# Designing a nanobody against a DUF192 domain protein

The target was a DUF192 domain-containing protein from a Planctomycetota bacterium.

Target sequence: MTRRGLFILTLLLPFFHSGCNEPAPRREHDTRLRLKVGGRVLKTTVAYTDAARKMGLMHREALEEDEGMLFIFPVERKLSFWMRNTRVPLSIAFIDDLGKVMQIEDMRPFDETSVPSRFTVRYALEVEKGWYRKAGLKVGDSLPEFTRKVDPYKKLVK

Starting nanobody, numbered sequentially rather than by an antibody scheme: QVQLQESGGGLVAAGGSLRLSCAASGNLSIFNVIGWYRQAPGKERELVASITSGGSTNYADSVKGRFTISRDNAKNTVYLAMASLKPEDTAVYYCAAIEGKFYYEGRHTESDFDYWGQGTQVTVSS

Predicted starting complex, target first:
């Protein structure tokens, strides 16, 4: 109890150091969403703003264990992704509006070759390369409770 | 900070040709999509042409067969070659670009673009 209170108060204290040109708090690294993906649970950051989607996982040095990013788009469209400025080897799942996995692709670090979705999709889910295999996720699977868990963020999409 | 700068606009007779250039202050390869928009007086801004990092192109129906978008990575420049110009092509032409992890395939909307040039005037006299 005291450790949580001190942690919250520390986060709220306005300690502005002379060297703090760096950061305001960034919501893109908030992994509050927990998604069941195959047989594993993914700690998921949700990119639901244009800026967050465009940043993606660029400039990340590493992902935490079982970390991923869910991209939520305003409408279903065909998408293309690439690995510019992306050091972490990734896999991407393209997901339709109903939570069905339509396509899974591996992506090499810094590879600027475009990776297109073959179908119109509402979501993209990026994880570390190899994670989907460990989770047992296959094309055609539907993610459990996906619509219910995603709906609060879907209402915020810009 | 990335900046886009158009050049090559001017006055040209109907039936003539013109080539617009869009130079980027950084490496052109950072952009997933580069496009040309135009806005005629009293009209909404419209997409004229776009080119993706993979080389796919898209054109407005009104310019198909007359305009060609291309990129030259060595010169860090995107071009809009405009042929068989008509008075209705008179507009301010804007270069625009999308940076980031993804882009939408096919036709892009104005809100998809992150960076905009200042515009260059093209005037086609009858």
């Amino acid at each position: 109890m005291t450790r949580r209170g001190l942690f919250i108060l520390t986060l709220l204290l306005p300690f502005f150091h002379s060297g703090c040109n760096e950061p305001a708090p960034r919501r893109e690294h908030d992994t509050r969403l927990r998604l069941k993906v195959g047989g594993r649970v993914l700690k998921t950051t949700v990119a639901y703003t244009d800026a967050a989607r465009k940043m993606g996982l660029m400039h990340r040095e590493a992902l935490e264990e079982d970390e991923g990013m869910l991209f939520i788009f305003p409408v279903e469209r065909k998408l293309s992704f690439w690995m510019r400025n992306t050091r972490v080897p990734l896999s991407i799942a393209f997901i339709d509006d109903l939570g069905k996995v339509m396509q899974i692709e591996d992506m090499r670090p810094f590879d600027e070759t475009s990776v297109p979705s073959r179908f119109t999709v509402r979501y993209a889910l990026e994880v570390e390369k190899g994670w989907y295999r460990k989770a047992g996720l296959k094309v055609g699977d539907s993610l459990p409770e996906f619509t219910r868990k995603v709906d609060p963020y879907k209402k915020l999409v810009k | 900070q990335v900046q886009l700068q158009e050049s090559g606009g001017g006055l040209v007779a109907a039936g003539g040709s013109l080539r617009l250039s869009c130079a980027a202050s950084g490496n052109l390869s950072i952009f997933n999509v580069i496009g040309w928009y135009r806005q005629a007086p009293g009209k909404e801004r419209e997409l004229v042409a776009s080119i993706t990092s993979g080389g796919s192109t898209n054109y407005a129906d009104s310019v198909k067969g007359r305009f060609t978008i291309s990129r030259d990575n060595a010169k860090n420049t995107v071009y809009l070659a405009m042929a068989s110009l008509k008075p209705e092509d008179t507009a301010v032409y804007y270069c625009a670009a999308i940076e980031g992890k993804f882009y939408y395939e096919g036709r892009h909307t104005e809100s998809d673009f992150d960076y905009w040039g200042q515009g260059t005037q093209v005037t086609v006299s009858s």

Every structure, gain, loss and neutral effect described here was a computational estimate, not a measurement.

## 1. G54Q

Binder Gly54, in CDR2, had no stable contact with the target. Replacing it with glutamine raised predicted affinity, and the variant became the working design. Gln54 lay against target Thr113 and Ser114 and hydrogen-bonded to the Glu112 backbone and to Ser114. Its long polar side chain apparently reached a loop that glycine could not.

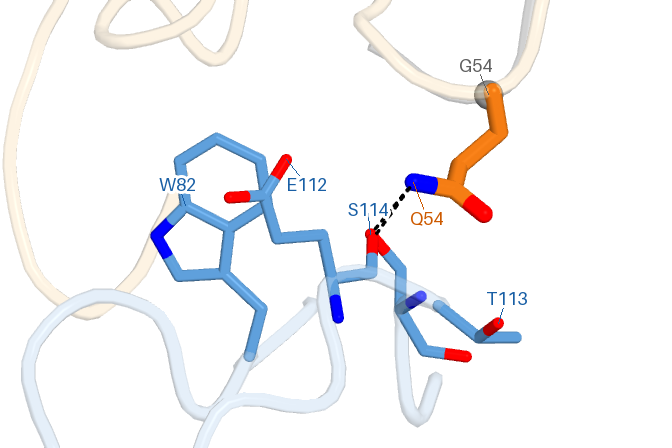
G54Q is shown with target Trp82, Glu112, Thr113 and Ser114, with the old side chain in gray, the new in orange and target residues in blue. Throughout, dashed lines are the polar contacts of just the one model drawn; only those that persist from model to model count as bonds in the text.

## 2. N27K, I30F, Y104W and D114E

In the binder, Asn27 had no steady partner, Ile30 touched target Arg84, Tyr104 rested against target Phe73, Arg77 and Leu79, and Asp114 both leaned on and formed a salt bridge with target Lys54.

The variant was a much poorer predicted binder and was dropped. Lys27 found no lasting partner and Phe30 still met Arg84. Trp104 lost Phe73, while Glu114 kept the salt bridge but not the packing. Looser packing may have contributed, though no substitution was tested alone.

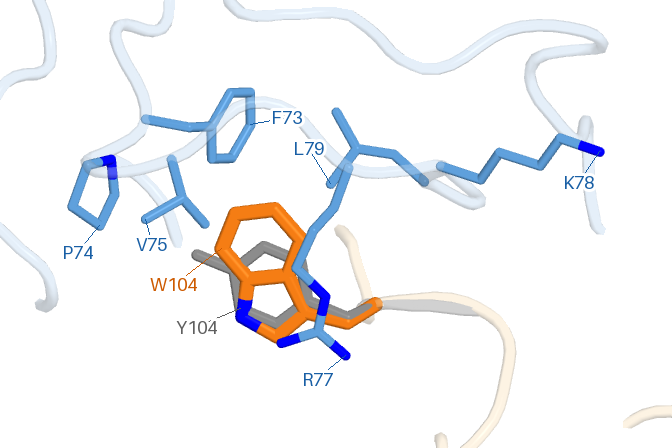
Y104W is shown with target Phe73, Val75, Arg77 and Leu79.

## 3. Q54L, E99Y, K101F and R107E

Binder Gln54 held the target's Glu112–Ser114 loop, Glu99 grazed target Lys54, and Arg107 made a backbone hydrogen bond to target Arg77. Binder Lys101 paired its backbone with target Lys54 and Trp82, lay along Met58 and Phe81, and formed a salt bridge with Glu126.

Predicted affinity fell steeply, so the working design stood. The variant could not be placed reliably on the target. Losing the charge that complemented Glu126 was one plausible cause among several.

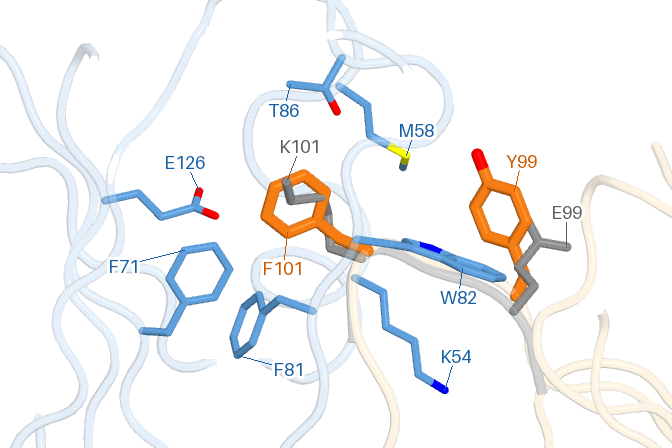
K101F and E99Y are shown with target Lys54, Met58, Phe81, Trp82 and Glu126.

## 4. N32K

Binder Asn32, in CDR1, sat against target Trp82 and hydrogen-bonded to it. Lysine here was predicted to diminish binding greatly and was not kept. No dependable binding geometry emerged, perhaps because a long, charged side chain fitted badly where a compact amide had met the indole ring.

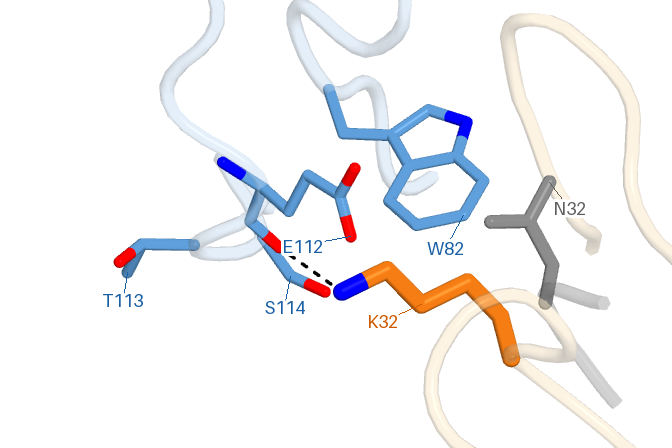
N32K is shown with target Trp82, Glu112, Thr113 and Ser114.

## 5. F102W and Y103W

In CDR3, Phe102 contacted target Arg53, Lys54, Phe73 and Phe81, while Tyr103 lay against target Ser80 and paired with its backbone. The modelled interface improved, and both tryptophans entered the working design.

Trp102 exchanged Lys54 for target Leu79. Trp103 kept the backbone pairing and extended to target Trp82 and Ser114. Binder Tyr104 gained target Val75, and binder Glu105 gained a backbone hydrogen bond to target Arg77 while leaving Leu79. Binder Asn32 and Gln54 lost some hydrogen bonding. The broader aromatic surfaces probably outweighed these losses, but their separate contributions were unresolved.

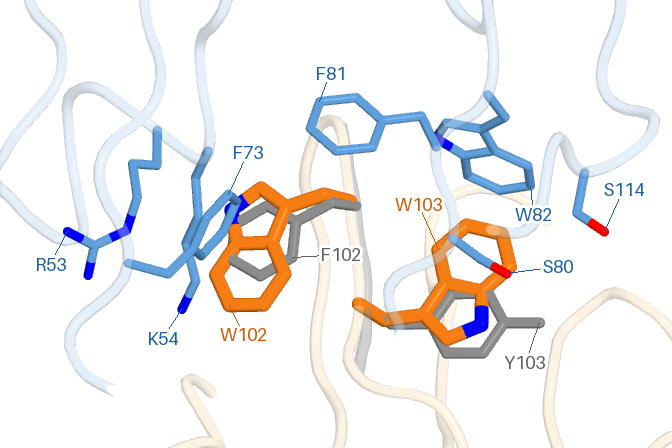
F102W and Y103W are shown with target Arg53, Phe73, Ser80, Phe81, Trp82 and Ser114.

## 6. S29G

Binder Ser29 only brushed target Trp82 and Arg84. With glycine, predicted affinity was essentially unchanged, and serine stayed. Gly29 skimmed the same residues and target Glu112, suggesting that the serine side chain contributed little.

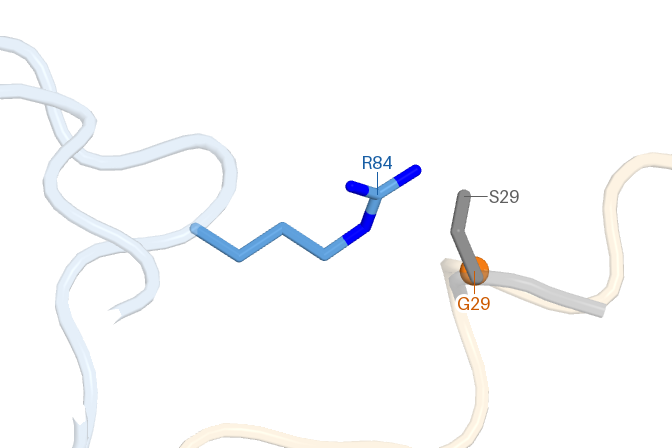
S29G is shown with target Arg84.

## 7. G106A

Binder Gly106 made only glancing contact with target Arg77. Alanine gave a far poorer predicted binder and was rejected.

Ala106 formed a backbone hydrogen bond to Arg77 as binder Glu105 lost its own. Binder Trp103 gained target Phe81, and binder Asp112 gained a salt bridge with Arg77. These contacts did not explain the drop. Possibly the loop needed a backbone conformation that glycine adopts more easily.

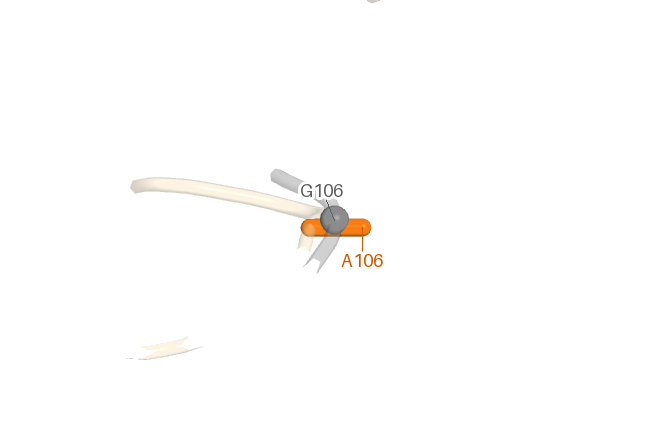
G106A is shown with no target residue close enough to be drawn.

## 8. S29K and Y104M

Binder Ser29 lay at the fringe of target Trp82 and Arg84, whereas Tyr104 covered target Phe73, Val75, Arg77 and Leu79. The modelled interface deteriorated sharply, and neither substitution was retained.

Lys29 remained peripheral, Met104 kept only Arg77, and binder Glu105 lost its backbone bond to that arginine. A flexible methionine probably covered this largely hydrophobic patch less well than a flat ring, although Lys29 may also have mattered.

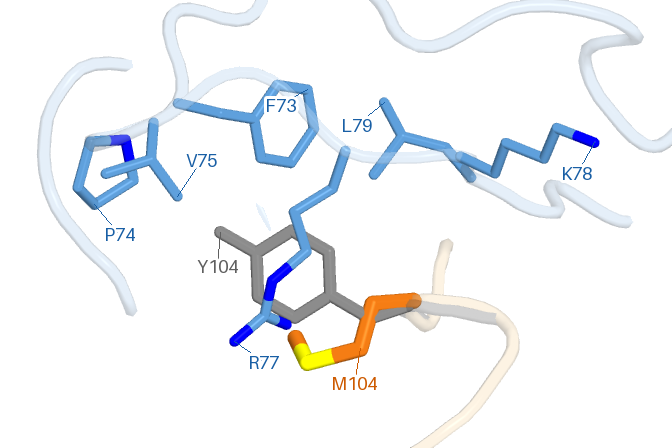
Y104M is shown with target Phe73, Val75, Arg77 and Leu79.

## 9. R107D

Binder Arg107 hydrogen-bonded through its backbone to target Arg77. Reversing its charge was predicted to diminish binding, so arginine stayed.

Asp107 preserved that bond, but binder Glu105 lost its backbone bond to Arg77. New contacts joined binder Glu99, Glu105 and Asp112 to target Lys54, Ser80 and Arg77, respectively. This mixed rearrangement offered no clear cause, but it showed that an acid placed near a target arginine need not help.

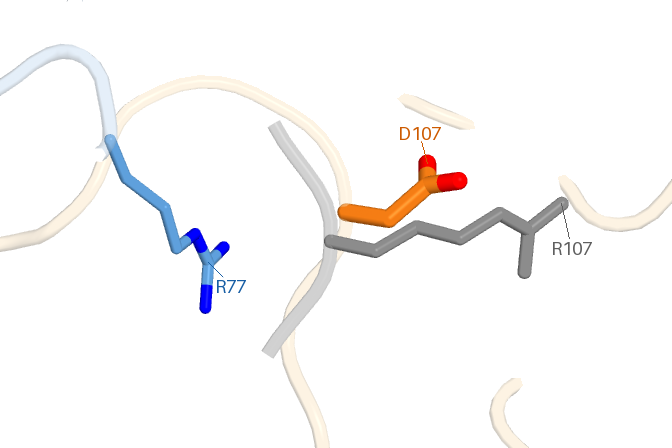
R107D is shown with target Arg77.

## 10. S29L, I30K, W102I and E105Q

Binder Ser29 grazed target Trp82 and Arg84, Ile30 leaned on Arg84, and Trp102 contacted target Arg53, Phe73, Leu79 and Phe81. Binder Glu105 hydrogen-bonded with target Arg77, Lys78 and Ser80.

Predicted affinity fell heavily, and the variant was discarded. Its placement was too uncertain to assign contacts. Removing the ring at 102 or putting lysine beside the positive Arg84 could each have been costly, but the effects could not be separated.

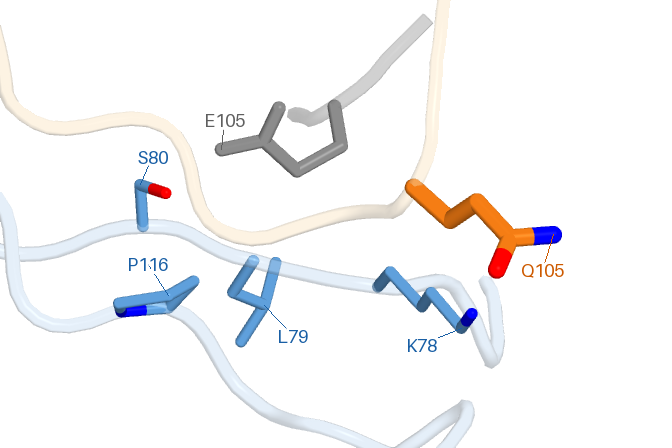
E105Q is shown with target Lys78, Leu79, Ser80 and Pro116, with the variant laid onto the earlier design's pose.

## 11. E99S and G100Y

Binder Glu99 scarcely reached target Lys54, and Gly100 made a backbone hydrogen bond to target Trp82. Together the substitutions produced a much poorer predicted binder, leaving the working design unchanged. No trustworthy complex emerged. A bulky tyrosine may have crowded a segment that ran close to the target, though the role of Ser99 was unknown.

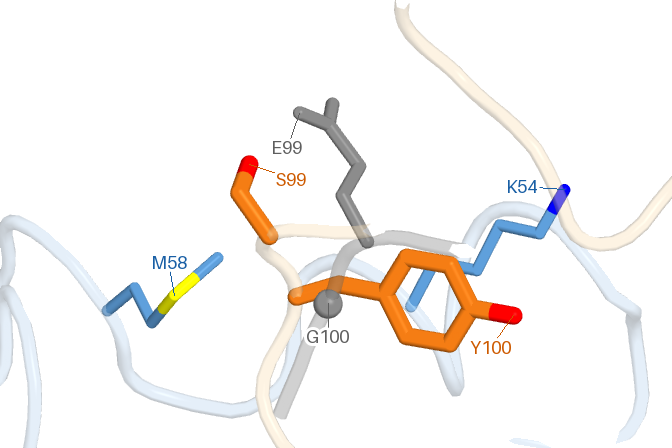
G100Y and E99S are shown with target Lys54 and Met58.

## 12. G100M

This trial changed only binder Gly100, the backbone partner of target Trp82. Methionine was predicted to diminish binding severely and was dropped. Again the nanobody had no reliable position on the target. As with tyrosine, the likely problem was too little room for a large side chain, or the loss of glycine's backbone freedom.

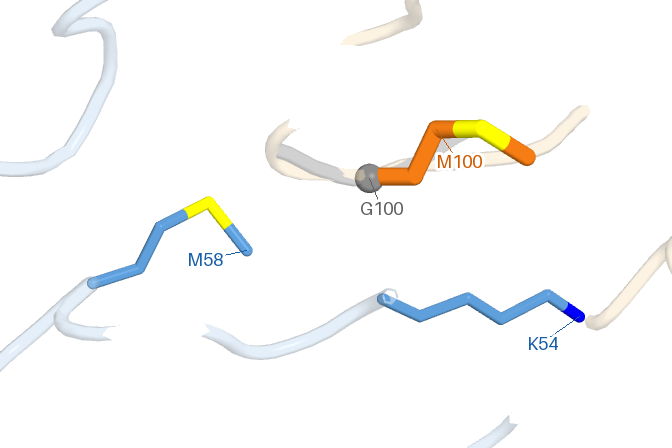
G100M is shown with target Lys54 and Met58.

## 13. I30Y and Y104F

Binder Ile30 touched target Arg84, and Tyr104 lay across target Phe73, Val75, Arg77 and Leu79. A large fall in predicted affinity followed, and both original residues stayed.

Tyr30 and Phe104 kept the same partners, so the contacts left the result unexplained. As in trial 2, an aromatic residue at 30 came with the loss of Tyr104, and either change could have been responsible.

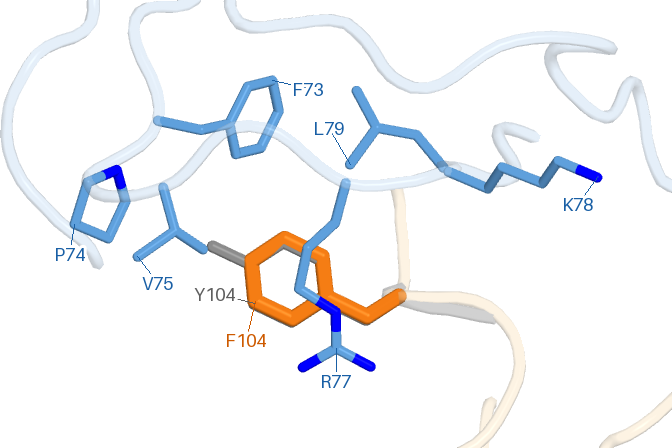
Y104F is shown with target Phe73, Val75, Arg77 and Leu79.

## 14. I98R, K101R, W102F and T109S

Binder Ile98 brushed target Lys54, and Thr109 had no stable partner. Binder Lys101 bonded to the backbone of target Lys54 and Trp82, touched Met58, Phe81 and Thr86, and paired with Glu126. Binder Trp102 met target Arg53, Phe73, Leu79 and Phe81.

The combination was predicted to boost binding and became the working design. Arg101 kept the hydrogen bonds and salt bridge, and lay against Lys54 instead of Thr86. The restored Phe102 traded Leu79 for Lys54. Arg98 sat near the like-charged Lys54, and Ser109 made no lasting contact. Elsewhere, binder Gln54 and Tyr104 lost target Thr113 and Val75, respectively, and binder Asp112 approached the like-charged target Asp50. Closer packing around Lys54 may have outweighed these costs, but no single substitution could be credited.

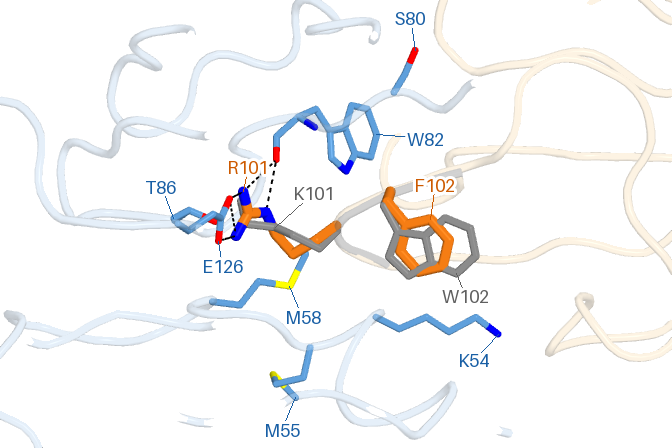
K101R and W102F are shown with target Lys54, Met58, Trp82, Thr86 and Glu126.

## 15. I30V

Binder Ile30 still rested against target Arg84. Shortening it to valine left predicted affinity about the same, and isoleucine was retained. Val30 also reached Arg84, so the extra carbon appeared dispensable.

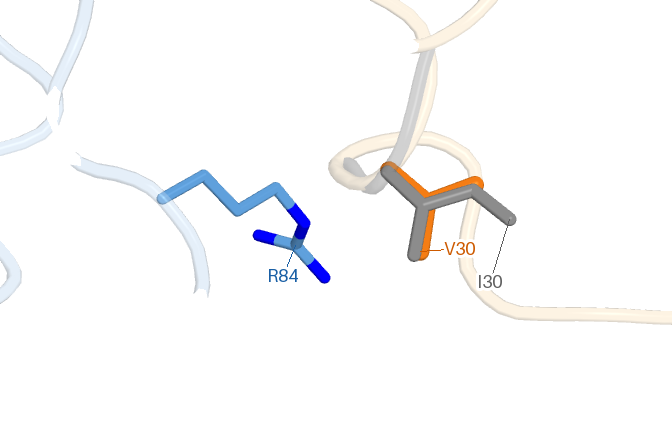
I30V is shown with target Arg84.

## What the predictions favored

The best design came from trial 14 and was a far better predicted binder than the start, with a confidently modelled interface. It carried G54Q, I98R, K101R, Y103W and T109S.

Final sequence: QVQLQESGGGLVAAGGSLRLSCAASGNLSIFNVIGWYRQAPGKERELVASITSQGSTNYADSVKGRFTISRDNAKNTVYLAMASLKPEDTAVYYCAAREGRFWYEGRHSESDFDYWGQGTQVTVSS

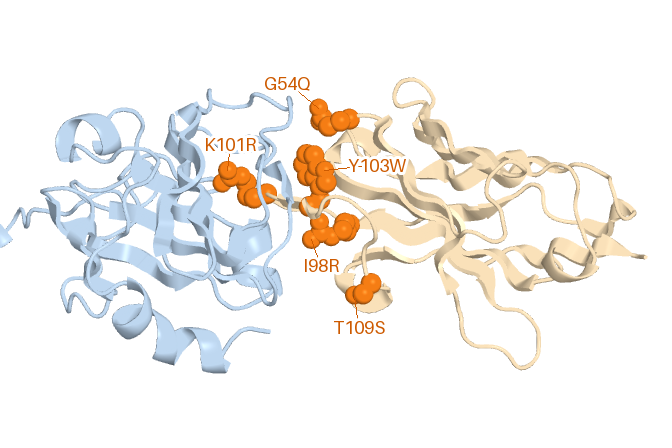
The whole final complex is shown with the target in pale blue, the binder in pale orange and the side chains that differ from the start as orange spheres.

CDR3 carried most of the modelled interface, pairing its backbone with target Lys54, Lys78, Ser80 and Trp82. Along this loop, the predictions favored a long, positive side chain at 101 to reach target Glu126, an aromatic ring at 102 against target Phe73 and Phe81, tryptophan at 103 beside target Trp82, and tyrosine at 104 over target Phe73, Arg77 and Leu79. These preferences all came from combined substitutions. Single substitutions supported neutral amides in the other binder loops: Gln54 facing target Ser114, and Asn32 beside target Trp82. Isoleucine or valine served at binder position 30.

The predictions argued against replacing binder Gly100 or Gly106, putting lysine at 32, or putting aspartate at 107. Less conclusively, they also disfavored aromatic or positive residues at 30 and the loss of charge at 101.